# A nanobody against a thiol:disulfide interchange protein

The starting design is a nanobody that rests mainly through CDR2 and CDR3 on helices and loops of its target, a thiol:disulfide interchange protein from Gammaproteobacteria. Nothing here comes from a binding experiment: all structures and outcomes are computed.

Target: MMKLMKTLATGLFLGLVSTAASAVPMNFVEGTHYFPTTEKLATPDDNKIEVVEMFSYTCPHCFKLEPEVDAWKKTLPENVHFVKVPAIFRDSWLELAKVYYAAEAMGNLDKIHSKLFNAIHVEKRRLTSEDQLLDFVAEQGIDREEFKKTMNSFSVKAKVKKALVMSQTSGITGVPSFIVNGAYRTDASTAGGVPELFNVVNFLIEKSSEK

Starting binder, numbered sequentially: EVQLVESGGGVVQPGGSLRLSCAASGFTLSDYNIYWYRQAAGIERELIASILLSRYEYYVDSVKGRFTISRDNSENTMYLQMNSLRAEDTGLYYCARAPPPDPDSWFSGGGLYDYWGQGTLVTVSS

The predicted pose of the binder on its target:
């Protein structure tokens, strides 16, 4: 198993490595570190635990959290399905949700996602209208008119409607927030900080694995 | 100053009707996302209805078809019409406003909702 590294660590520190790996406390309290969702939300695959991050491109905390989410999602077991859902609490967030799902539908999300966050928070661009967003998309080498058509497509409208309903029904009070298996919600403030956020989310994944 | 004031609660028989008011002052109601919550004794507030972006109405399954949001923009007031009331509808009813997001705020149980009313009590009893 880890015999080559284990042989070196066995000589000096093998037991310490094993002990350190098992030391994470998982004692979180409903009503303190997490809450139930307002409605039990449907999940697309009964064989997987869905974890949703509700976010907005205009949210500075969402922007700052991106590297932590990227690192954390690599640690997820294969029975966990992680997705991001744009929250819709303002008209400008509705337009941004259309951009998110159009980029996803066209296979351009890797080109758009981080760059849109950077455009808003680092470059301080005002991206509040369809024209401003389409100009931004075109700068990324994506066909402006094809993207506009996709933003207004039936499939994108359906996903935007689901995001709006999730914004209304999950009980989240802001972004970024995490919804685990359609049943639990938490955020960094509720969890006690960003490191605790992921500890709480991991706890809720384990809790949701127990039938 | 921003205020939300609920009124119209009272005692009503099962099957009866009641109309709650949420009067807003210090802001234009239609510029914000507005939510109705209720709280039965000993449990958390639960969302029962909302109107987002001045147009997207939502109702939880337990009240859908029985409760209806409406607005009078000239009075800066939102209403919750409650029909076919049941004993389980008993509780304290609140309206709440979602702010424009403060980019630096973290949620502490209410970061999205910056103003709540005091609540109005609805009792459904035989």
């Amino acid at each position: 198993m880890m015999k080559l590294m284990k042989t070196l660590a066995t000589g000096l520190f093998l037991g310490l490595v094993s002990t350190a790996a098992s030391a994470v406390p998982m004692n979180f309290v409903e009503g303190t570190h997490y809450f139930p969702t307002t409605e039990k939300l449907a999940t697309p695959d009964d064989n997987k635990i869905e974890v949703v991050e509700m976010f907005s491109y205009t949210c500075p905390h969402c922007f700052k959290l991106e590297p932590e989410v990227d690192a954390w999602k690599k640690t997820l077991p294969e029975n966990v399905h992680f997705v991001k859902v744009p929250a819709i609490f303002r008209d400008s967030w509705l337009e941004l949700a259309k951009v998110y799902y159009a980029a996803e539908a066209m296979g351009n999300l890797d080109k758009i996602h981080s760059k849109l966050f950077n455009a808003i928070h680092v470059e301080k661009r005002r991206l509040t209208s369809e024209d401003q967003l389409l100009d931004f998309v075109a700068e990324q080498g994506i066909d402006r008119e094809e993207f506009k058509k996709t933003m207004n497509s039936f499939s994108v409208k359906a996903k935007v409607k689901k995001a709006l309903v999730m914004s209304q029904t999950s009980g989240i009070t802001g972004v970024p927030s995490f919804i685990v298996n359609g049943a639990y919600r938490t955020d960094a403030s509720t969890a006690g900080g960003v490191p605790e956020l992921f500890n709480v989310v991991n706890f809720l994944i384990e809790k949701s694995s127990e039938k | 100053e921003v205020q939300l004031v609920e009124s119209g609660g009272g005692v009503v028989q099962p099957g009866g009707s009641l109309r709650l008011s949420c009067a807003a002052s210090g802001f234009t109601l239609s510029d914000y996302n507005i939510y109705w919550y209720r709280q039965a004794a000993g449990i958390e507030r639960e969302l029962i209805a909302s109107i987002l972006l001045s147009r997207y109405e939502y109702y939880v399954d337990s009240v859908k078809g029985r409760f209806t949001i409406s607005r009078d923009n000239s009075e800066n007031t939102m209403y919750l019409q409650m029909n076919s009331l049941r004993a389980e509808d008993t509780g304290l009813y609140y309206c709440a406003r979602a702010p424009p997001p403060d980019p630096d705020s973290w949620f502490s149980g209410g970061g999205l909702y910056d103003y709540w009313g005091q609540g109005t009590l609805v009792t459904v009893s035989s």

In the binder's CDR2, R55 forms a salt bridge with target D91, L52 and L53 meet target F89, and Y56 and Y58 lie along the target helix bearing L164, Q168 and T169. In CDR3, P101 sits against target W93, while D104 and W106 hydrogen-bond to target H61.

Mutations are always in the binder. Each mutant is built on and compared with the reference, the best design so far, and replaces it only after a predicted gain.

## The CDR loops at the target surface

What does P103D do in CDR3?

Result: A predicted loss. Proline grazes target P60 and H61, and aspartate makes similarly light contact nearby. Elsewhere, hydrogen bonds to target Q168 rearrange and binder L52 leaves target F89, so removing the rigid proline may affect how the whole binder sits.

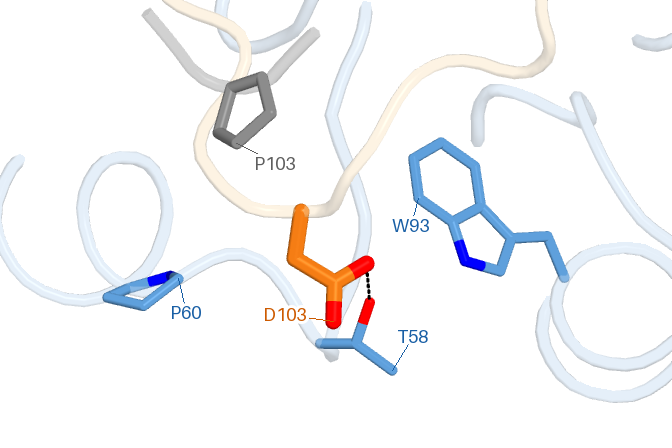
P103D near target T58, P60 and W93, with the old binder overlaid on the new pose, the old side chain gray, the new orange and target residues blue. Dashes in these pictures mark polar contacts in a single prediction; the text follows the consensus of the predictions, so the two can differ.

What follows from R55S in CDR2?

Result: The predicted loss is large. Arginine pairs with target D91, whereas the mutant cannot be placed reliably. Short, neutral serine presumably cannot replace that salt bridge.

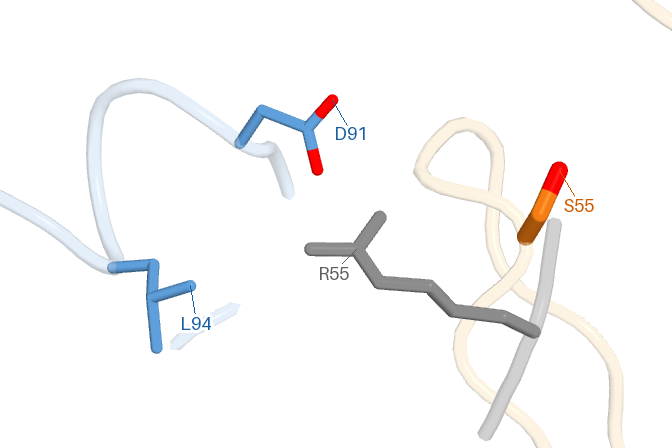
R55S beside target D91 and L94.

How does P101S fare?

Result: It is computed to be strongly unfavorable. Proline lies against target W93, but no dependable pose emerges with serine. The ring probably supplies both a nonpolar surface and a constraint on the loop.

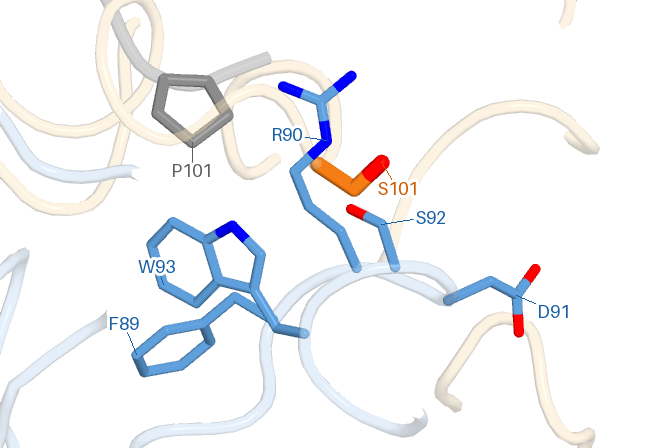
P101S overlaid on the earlier pose, near target F89, R90 and W93.

What happens when Y58F removes a hydroxyl?

Result: The change is computed to be unfavorable. Both rings rest on target Q168 and T169, so the contacts do not explain it, though the hydroxyl may suit these polar neighbors.

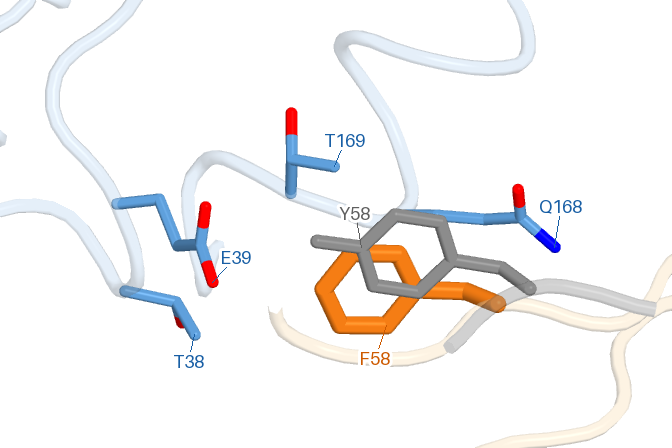
Y58F among target T38, E39, Q168 and T169.

How do Y58R and D104H act together?

Result: They bring a large predicted loss. The reference has Y58 on the target helix and D104's backbone bonded to target H61, while the mutant's placement is uncertain. Neither mutation can be blamed separately.

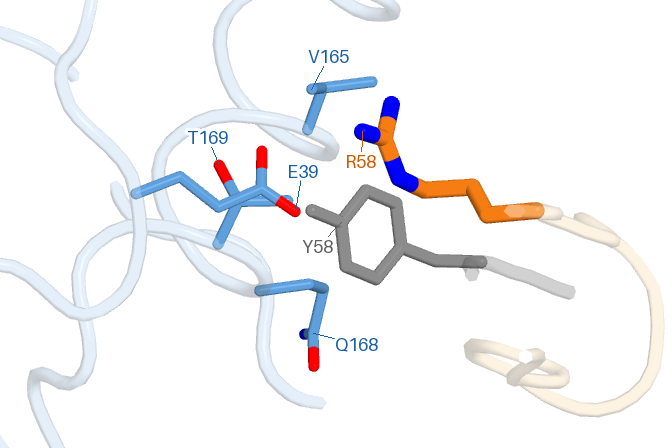
Y58R near target E39, V165, Q168 and T169.

What about E57S with D104Y?

Result: The prediction is essentially unchanged. Position 57 gives up a faint contact with target Q168, and position 104 trades its bond to target H61 for packing on P60. The pose shifts, with new contacts perhaps offsetting those lost.

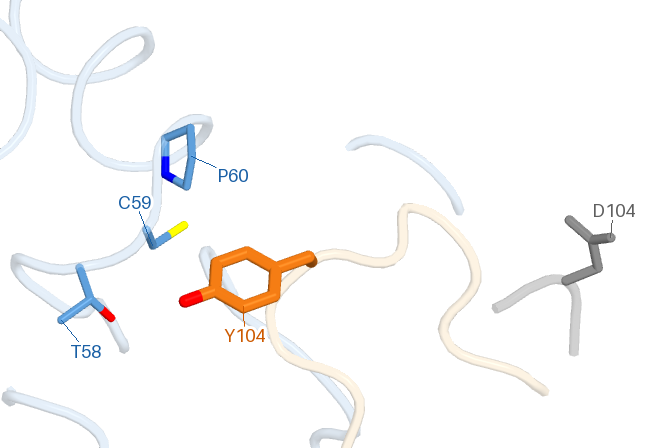
D104Y near target T58, C59 and P60, with the old binder overlaid on the new pose.

What does P103D do alongside S105G?

Result: A predicted gain, making this mutant the reference. Serine only brushes target H61, but glycine forms a backbone-to-backbone hydrogen bond with target V175, possibly through its greater flexibility. D103 still touches lightly, while binder Y56 and F107 gain packing on target L94 and F89, respectively. Since P103D alone is unfavorable, S105G makes the difference in this pair.

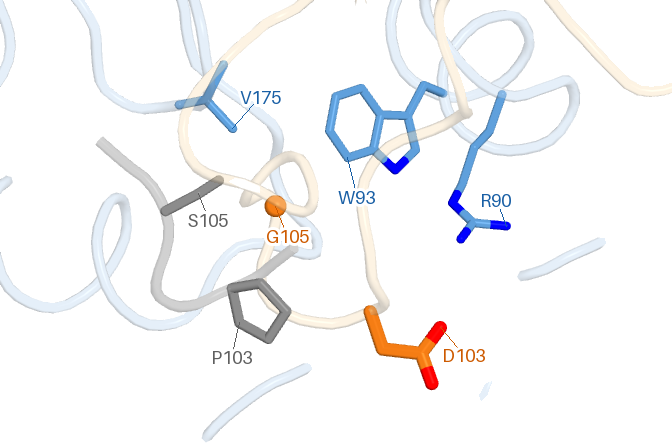
P103D and S105G with target R90, W93 and V175, the old binder overlaid on the new pose.

## CDR2 and the flanks of CDR3

Does the larger side chain of I51F matter?

Result: It is computed to be about neutral. Either residue only skims target Q168, so the ring adds no packing. Binder L52 loses contact with target F89 at no evident cost.

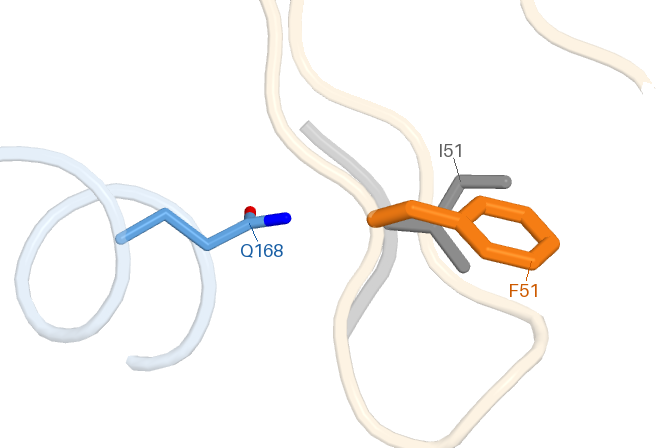
I51F beside target Q168.

What is the effect of S54G?

Result: It is computed to be favorable and joins the reference. Neither residue contacts the target steadily, and binder L52 leaves target F89, so contacts do not account for the gain. Glycine may ease the CDR2 turn.

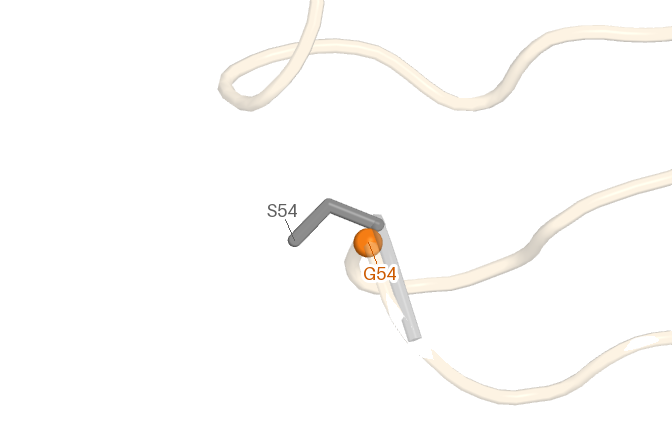
S54G, with no target residue close enough to draw.

How does L52F fare with D102P?

Result: The prediction stays about level. Leucine packs against target Q168, and phenylalanine also reaches F89, L164 and S167. Position 102 remains peripheral, while binder D103 gains a hydrogen bond to target S92 and binder F107 leaves target F89. These changes may cancel.

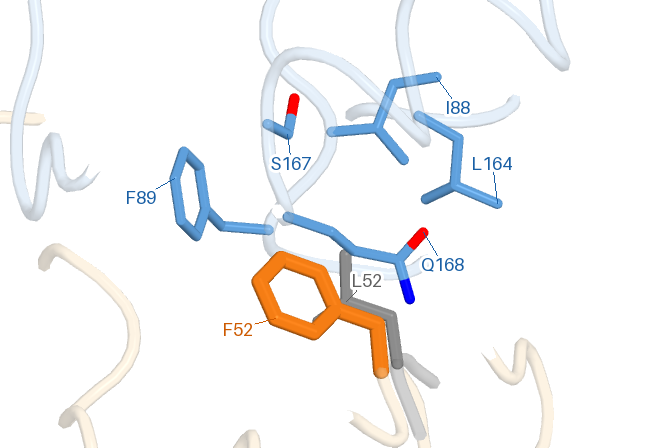
L52F among target I88, F89, L164, S167 and Q168.

And L52F with G111P?

Result: Again, little predicted change. Phenylalanine broadens the packing in the same way, while position 111 loses its slight touch on target T173. Proline's restricted backbone could offset any benefit.

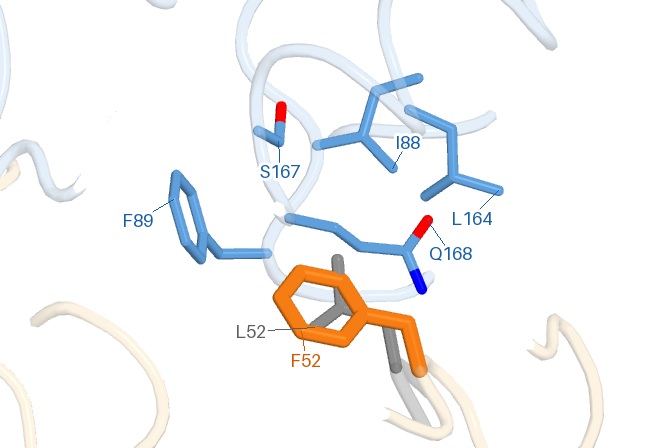
L52F facing target F89, L164, S167 and Q168.

What does D114L do at the base of CDR3?

Result: A large loss is predicted. Neither residue has a lasting target contact, yet the pose shifts. Binder L53, Y56 and Y58 each lose some packing, and binder D61 approaches the like-charged target E39. The aspartate may support CDR3's shape.

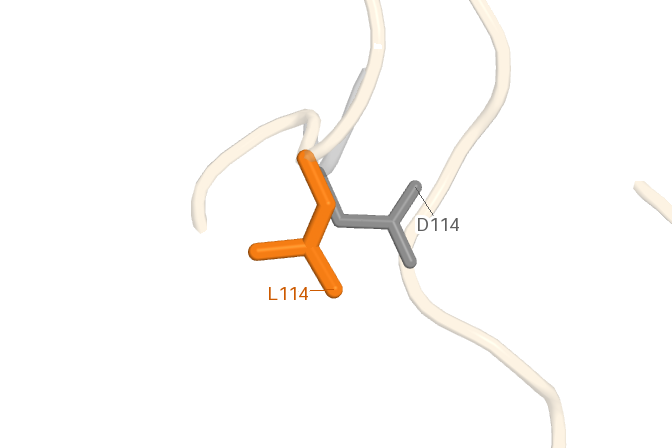
D114L with the old binder overlaid on the new pose and no target residue close enough to draw.

What comes of pairing L52Y with D103P?

Result: The pair is computed to be unfavorable. Tyrosine keeps contact with target Q168, adds I88 and L164, and hydrogen-bonds to the I88 backbone, but binder L53 loses target F89 and L94. Position 103 touches lightly either way. Either mutation could be responsible.

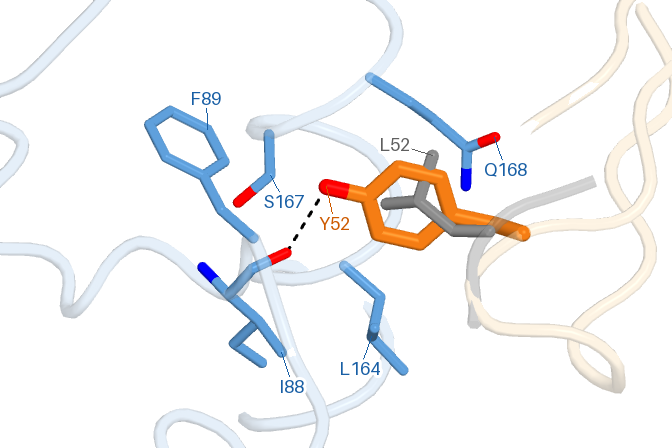
L52Y among target I88, F89, L164 and Q168.

What does L52F do alone?

Result: It gives a predicted gain and enters the reference. Where leucine meets only target Q168, the ring spans F89, S167 and Q168, although binder L53 leaves F89. Bridging loop and helix plausibly helps, a benefit that D102P and G111P each appear to mask.

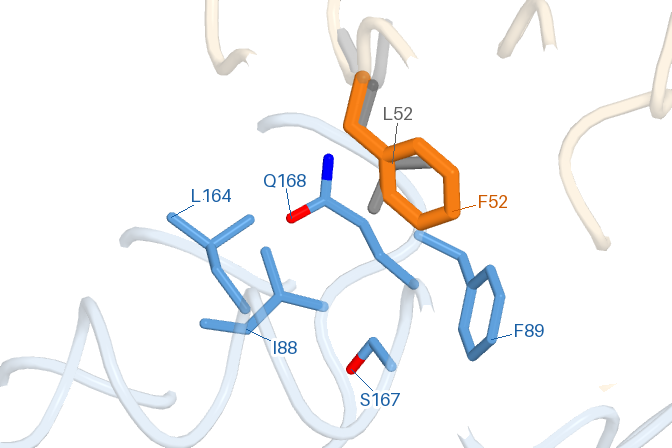
L52F with target F89, S167 and Q168.

## The target helix and the loops around T58 and R90

How does Y58T fare on the helix?

Result: It is computed to be highly unfavorable. Threonine retains target V165 and Q168 but misses T169, and binder S50 and F52 lose their hold on Q168. Together with Y58F, this suggests that both ring and hydroxyl matter.

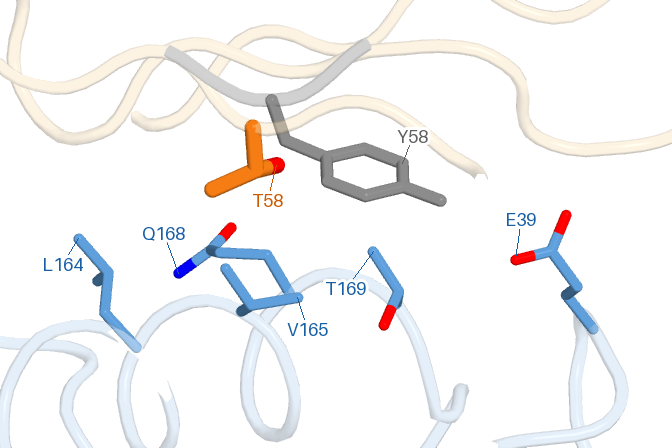
Y58T near target V165, Q168 and T169.

What happens when D103M removes a charge?

Result: No appreciable change is predicted. In the reference, aspartate makes a salt bridge with target R90 and a backbone hydrogen bond to target T58, whereas methionine merely grazes both. Those bonds appear dispensable.

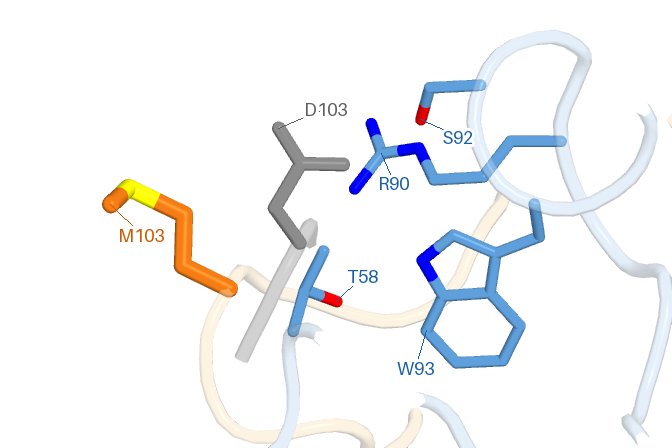
D103M near target T58, R90, S92 and W93.

## The whole interface

The best design carries L52F, S54G, P103D and S105G, for a large predicted gain over the start and a confidently modelled interface.

Final binder: EVQLVESGGGVVQPGGSLRLSCAASGFTLSDYNIYWYRQAAGIERELIASIFLGRYEYYVDSVKGRFTISRDNSENTMYLQMNSLRAEDTGLYYCARAPPPDDDGWFSGGGLYDYWGQGTLVTVSS

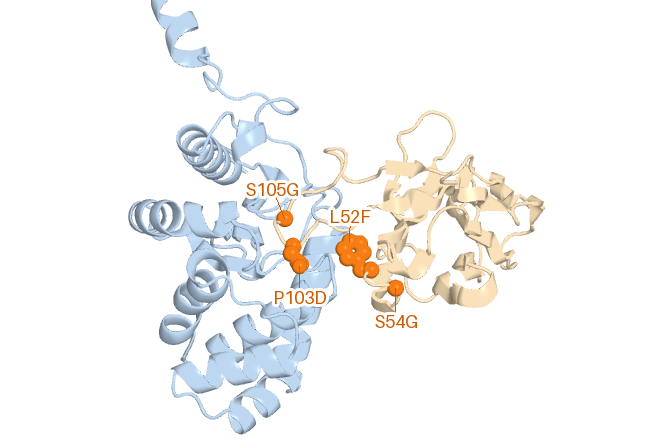
The final complex, with the target pale blue, the binder pale orange and side chains that differ from the start as orange spheres.

The predictions favor a binder with arginine at 55 facing target D91, proline at 101 against target F89 and W93, tyrosine at 58 along the Q168 helix, and phenylalanine at 52 between that helix and F89. They also favor glycine at 54 and, alongside D103, at 105, probably for backbone freedom. Position 103 need not be charged.

They argue against serine at 55 or 101, against removing the ring or hydroxyl at 58, and against leucine in place of D114, even though that binder residue makes no steady contact with the target.